Engineer: The target is a DNA-binding protein from Bifidobacteriaceae: MSRQSNSTTDFLSRTPRKGSPREKALRACITDERLATYNYEAQRRSCPALELYLWDHDMASACMGDIAILEVALRNRMDRQLSLLALEQNGTEDWYMAGLQFDDRTQYQIREAWNHLTPHQRKNHTHGHLIASLTFGFWRNLLEDGGTIHTKWPDQRRADYENDLWRKGLDKTFSNGRQYARAVEERWTRKYALDIVKTVHALRNRVAHHEPLVNGIPLPGENRRIALENATQACFALAMILDRDLHAWLMDNSKMKLVLEHELKPNE

The starting minibinder is: MDPYVFREFLRLRAKLSPENQEKFKKGIEEANAEYKAMGLEPEEIYIRMFFKIDKLYKEYREEDRKKAKQ

Analyst: Every structure and every effect on binding here is a computer prediction, not a measurement.

Engineer: Is my colleague right to expect that the binder mutant Y4L/Y46E binds more poorly than the starting design?

Analyst: Yes, it is predicted to bind far more poorly, with no reliable placement on the target. Tyr4, in the binder's helix 1, rested on target Ala248. Tyr46, in helix 3, lay against target Arg244 and His247 and hydrogen-bonded to the histidine. Glutamate lacks that broad ring, a plausible cost, though either mutation could be responsible.

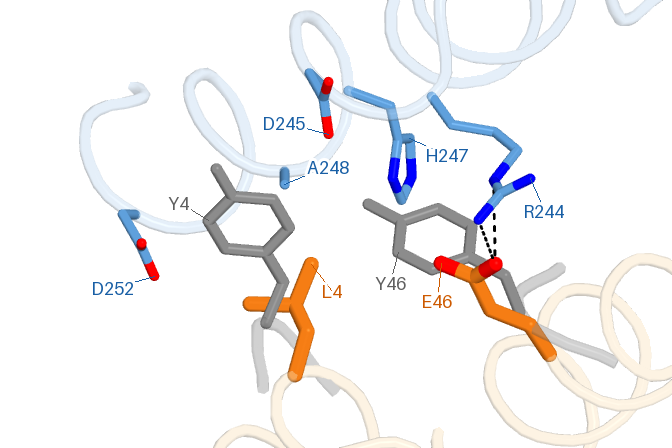
Y46E and Y4L near target Arg244, His247 and Ala248, with old side chains gray, new ones orange and target residues blue. In every panel, a dashed line is a polar contact in that particular model; a bond that most other predictions lack is treated as absent in the text.

Engineer: If D2E/K15G were built, would it beat the running best?

Analyst: Probably not; they are predicted to be even, so the starting design stays. Glu2, in a loop, keeps aspartate's salt bridge to target Arg244. Gly15, in helix 1, loses lysine's bridge to target Glu261, while binder Tyr4 gains contacts with target Arg244 and Asp245. The lost bridge may be dispensable, or compensated.

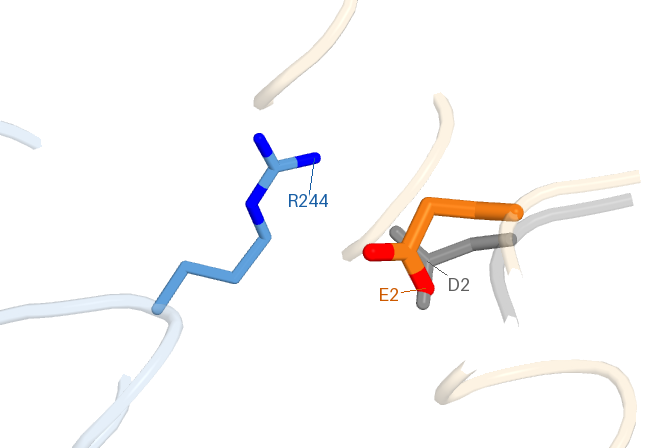
D2E beside target Arg244.

Engineer: Does binding survive E44Y/K58R intact?

Analyst: No, predicted binding weakens sharply, and no dependable complex emerges. Both positions are in helix 3. Glu44 lay against target Gln179 and paired with Arg182, while Lys58 paired with target Glu229. Arginine preserves its position's charge, so I suspect the bulky tyrosine more.

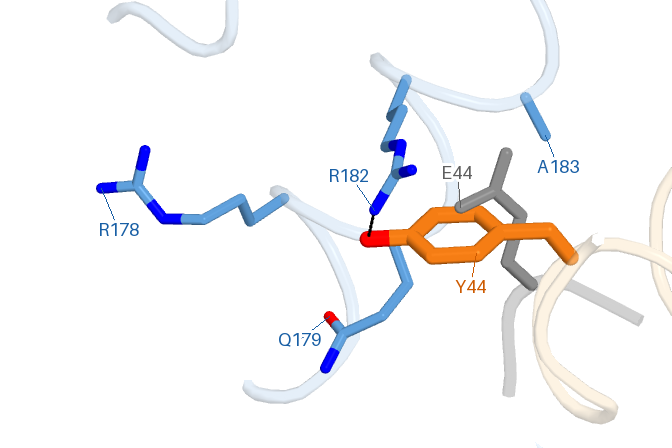
E44Y among target Arg178, Gln179, Arg182 and Ala183.

Engineer: Is binding impaired by E41D/F51L?

Analyst: Not at all; it is predicted to improve, making this the running best. Asp41, in a loop, keeps the hydrogen bond to target Gln179 but gives up the salt bridge to Arg182. Leu51, in helix 3, still touches target Tyr180 but no longer Val184. Binder Ile47 also leaves target Ala183. Smaller side chains may seat better, but these losses don't explain the gain.

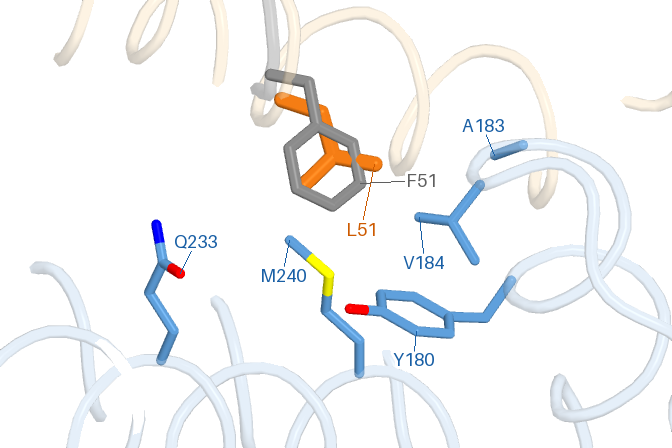
F51L near target Tyr180, Ala183, Val184 and Met240.

Engineer: If E43W/L51D were made, would binding suffer?

Analyst: Yes, it is expected to suffer badly, with no credible binding mode. In the running best, Glu43 of helix 3 fits against target Asn176 and Gln179 and forms a salt bridge with Arg244. Tryptophan removes that charge and adds bulk, while Asp51 puts a charge where leucine met target Tyr180. Either could be costly.

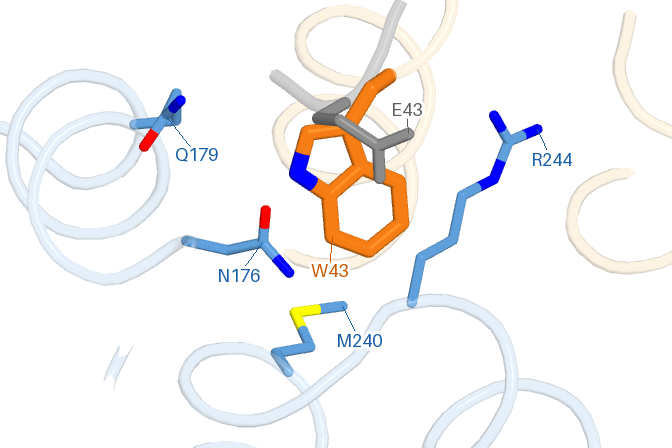
E43W near target Asn176, Gln179, Met240 and Arg244.

Engineer: Can you tell me whether Y4I/I47L/F50V damages the interface?

Analyst: It does, severely, by prediction. Ile4 keeps tyrosine's contacts and adds target Met251. In helix 3, Leu47 meets the same target residues as isoleucine, Gln179, Tyr180 and Met240. Val50 retains target Met240 and His247 but cannot reach Met251 as phenylalanine did. Binder Asp41 loses its hydrogen bond and Glu43 its salt bridge, suggesting that reshaping the hydrophobic contacts unsettles their polar neighbors.

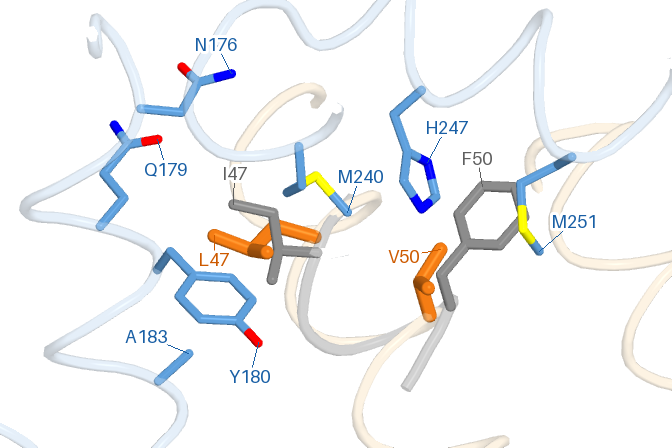
I47L and F50V near target Gln179, Tyr180, Met240, His247 and Met251.

Engineer: My colleague thinks E43Y/E44Q/I47A binds more poorly than the running best. Do you agree?

Analyst: Yes, modelled binding is much poorer. Tyr43 adds contact with target Tyr180 and a hydrogen bond to the Met240 backbone, but the salt bridge to Arg244 goes. Gln44 likewise forfeits the bridge to target Arg182, and little Ala47 reaches only Met240. The new contacts apparently cannot repay the lost charges and packing.

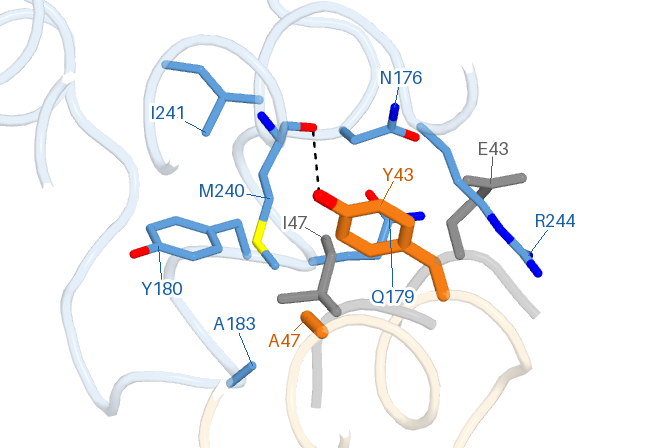
E43Y and I47A near target Asn176, Gln179, Tyr180, Met240 and Arg244.

Engineer: Would D41T/E43L, once built, beat the running best?

Analyst: Probably not; it is predicted to fall far short. The binder relocates, with Leu43 against target Gln107, Ile110 and Arg111, and Thr41 just grazing Gln107. The original hydrogen bond to Gln179 and salt bridge to Arg244 are gone, so these acidic residues may help specify where the binder sits.

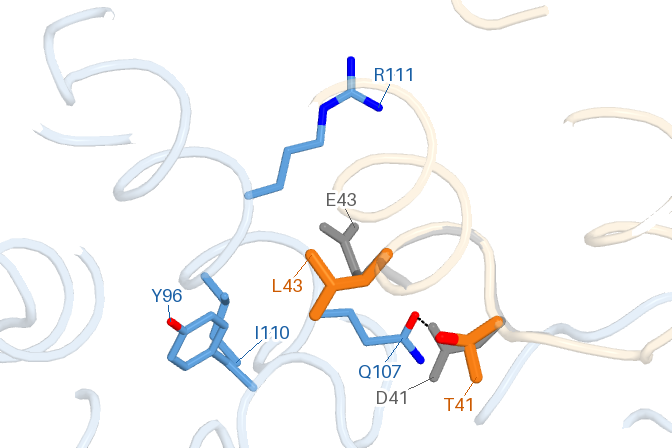
E43L and D41T near target Tyr96, Gln107, Ile110 and Arg111, with the binders superimposed.

Engineer: Does binding come through Y4D/R11N/P42D intact?

Analyst: Yes, and it is predicted to improve, so these mutations join E41D/F51L in the running best. In helix 1, Asn11 loses arginine's bridge to target Glu261 but also its likely repulsion from Lys257. Asp4 still touches target Ala248, though uncomfortably near acidic Asp245 and Asp252. Asp42, in helix 3, only brushes target Arg244, as proline did. Elsewhere, binder Tyr46 gains a hydrogen bond to the Arg244 backbone, Leu51 reaches target Met240, and Tyr57 hydrogen-bonds to Glu261. Better overall seating may explain the gain, but no single mutation can be credited.

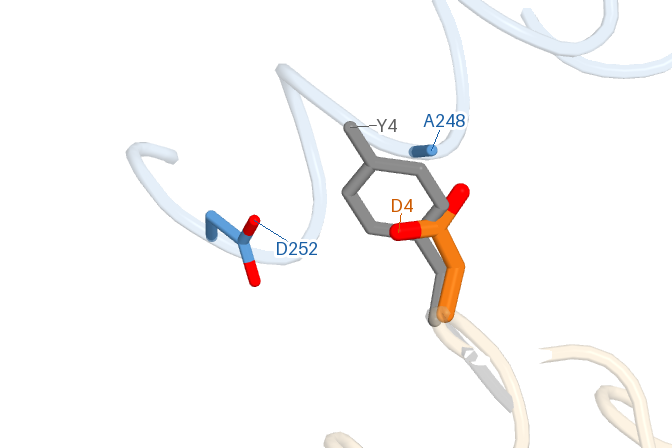
Y4D beside target Ala248 and Asp252.

Engineer: Does D42E/Y46F/F50A impair binding?

Analyst: Yes, heavily in the prediction, which finds no convincing arrangement. Position 42 had little contact to lose. Phe46, however, lacks the hydroxyl of a tyrosine that hydrogen-bonded to target His247 and the backbone of Arg244 and Ala248. Ala50 removes the ring covering target Met240, His247 and Met251. Those two mutations are the likelier causes.

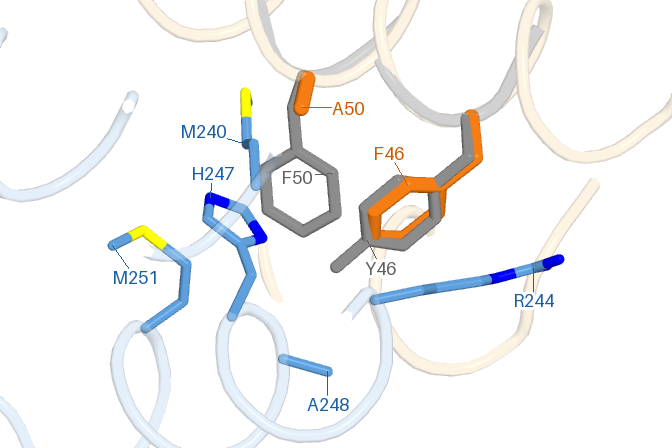
Y46F and F50A overlaid on the running best, near target Met240, Arg244, His247, Ala248 and Met251.

Engineer: Would binding suffer if E44I/Y57F/K58R were made?

Analyst: No, it is expected to hold steady, and the running best is unchanged. Ile44 lies against target Gln179, Arg182 and Ala183, while binder Asp41 takes over the salt bridge to Arg182 and releases Gln179. Phe57, in helix 3, loses tyrosine's contact with target Glu261, and Tyr46 sheds some hydrogen bonding. Arg58 keeps the bridge to target Glu229, which supports suspecting the tyrosine in E44Y/K58R, although the backgrounds differ.

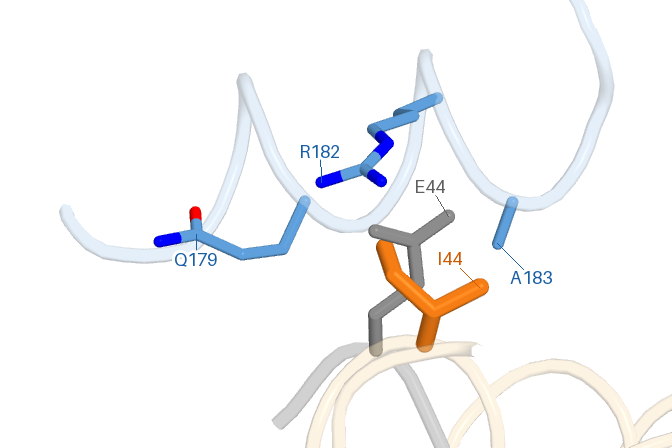
E44I beside target Gln179, Arg182 and Ala183.

Engineer: Could you say whether K15A/E44H/R61E harms the interface?

Analyst: Predicted binding suffers greatly, leaving no trustworthy complex. Lys15 and Arg61, the latter in helix 3, both paired with target Glu261. These mutations remove both bridges and put a like charge nearby. His44 also drops the negative charge facing target Arg182. Since earlier mutants tolerated losing Lys15 or Glu44, the charge reversal or the histidine ring may matter more.

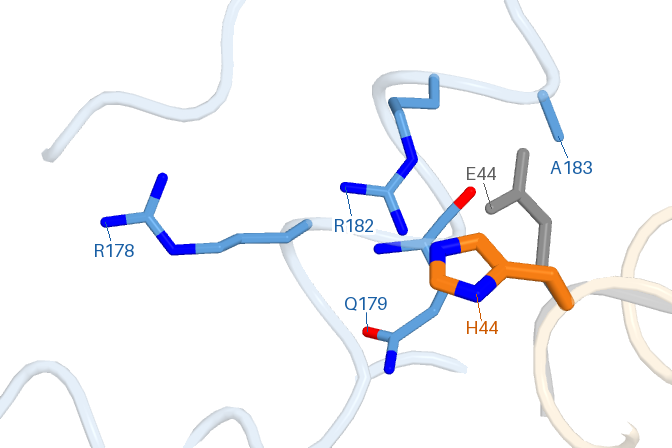
E44H overlaid on the running best, near target Arg178, Gln179, Arg182 and Ala183.

Engineer: Is it true, as my colleague suspects, that E43Q/R48Q/R61K binds more poorly than the running best?

Analyst: Yes, predicted binding is weaker. Gln43 hydrogen-bonds to target Asn176 and Arg244 but cannot form a salt bridge. Gln48, in helix 3, touches target Ala183 as arginine did, while the shorter Lys61 hardly reaches Glu261. Binder Phe50 also leaves target Met240, and Leu51 leaves Tyr180. Even conservative swaps seem costly when they sacrifice these charge pairs together.

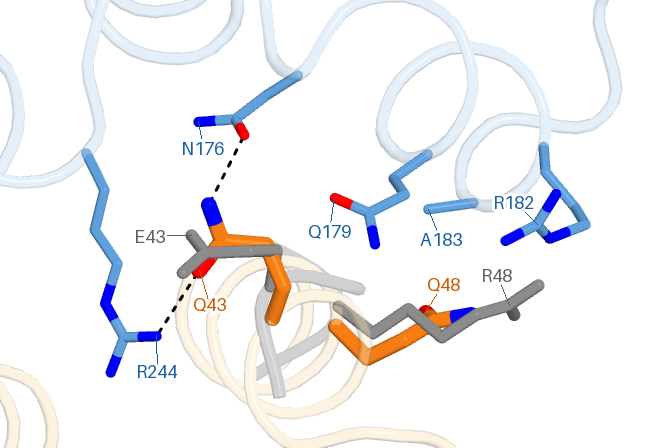
E43Q and R48Q near target Asn176, Gln179, Arg182, Ala183 and Arg244.

Engineer: Assuming K15Q/I47Q/D54Q were built, would it outdo the running best?

Analyst: Probably not; it is predicted to be far weaker, with no settled position on the target. Asp54, in helix 3, only skimmed target Gln233, and Lys15's bridge looked expendable earlier. That points toward Gln47, which puts a polar amide where isoleucine nestled against target Tyr180 and Met240.

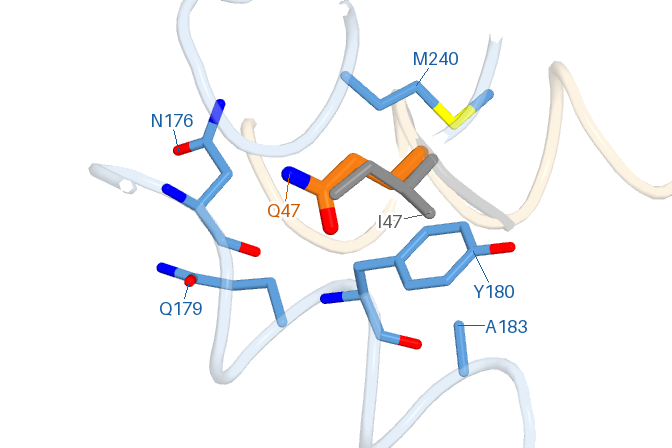
I47Q overlaid on the running best, near target Gln179, Tyr180, Ala183 and Met240.

Engineer: Does binding stay intact with Y46K/I47L?

Analyst: No, computed binding drops steeply, and the binder's placement becomes uncertain. Lys46 replaces the ring against target His247 with a positive charge near Arg244. Leu47 stays hydrophobic but branches differently beside target Tyr180 and Met240. Both mutants containing it fare badly, though it never appears alone.

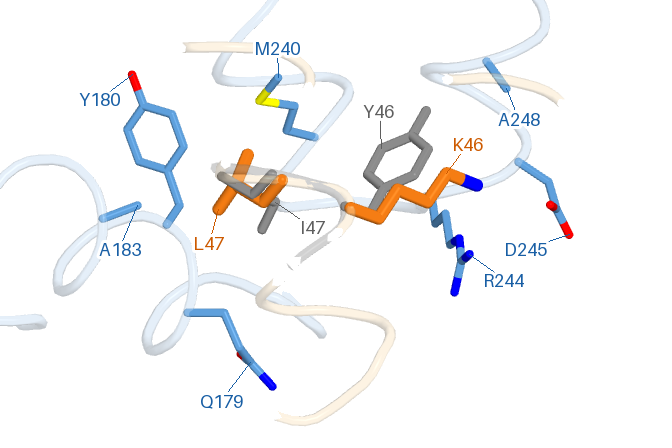
I47L and Y46K overlaid on the running best, near target Tyr180, Met240, Arg244 and Ala248.

Engineer: Which design is best overall?

Analyst: The one carrying Y4D/R11N/E41D/P42D/F51L, with a confidently modelled interface and far better predicted binding than the start: MDPDVFREFLNLRAKLSPENQEKFKKGIEEANAEYKAMGLDDEEIYIRMFLKIDKLYKEYREEDRKKAKQ

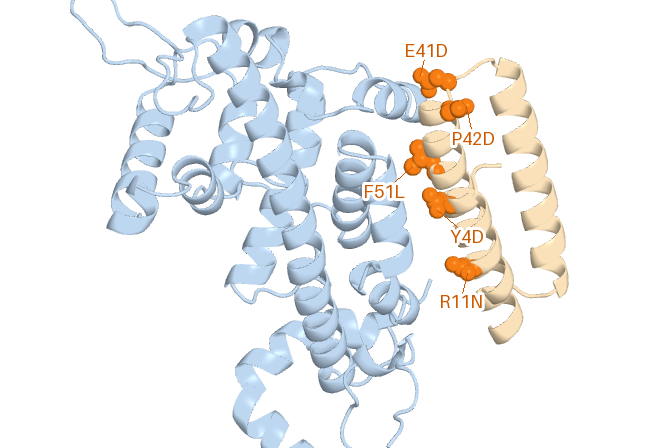
The final complex, with the target pale blue, the binder pale orange and side chains that differ from the start as orange spheres.

Engineer: What does this target want from a binder?

Analyst: The predictions favor a hydrophobic center on the binder's helix 3: Ile47 and Leu51 against target Tyr180 and Met240, and Phe50 across Met240, His247 and Met251. Beside them, Tyr46 supplies both a ring and hydrogen bonding at target Arg244 and His247.

Around that center, they favor complementary polar groups: binder Glu43 facing target Arg244, Asp41 or Glu44 near Arg182, lysine or arginine at 58 facing Glu229, and Arg61 facing Glu261. Binder positions 2, 11, 15 and 57 look more forgiving, and 44 can accept isoleucine.

They argue against replacing Tyr46 or Ile47, shrinking Phe50, neutralizing Glu43, placing a ring at 44, or putting an acid at 51 or 61. Every mutant changes several residues, so each preference remains an inference.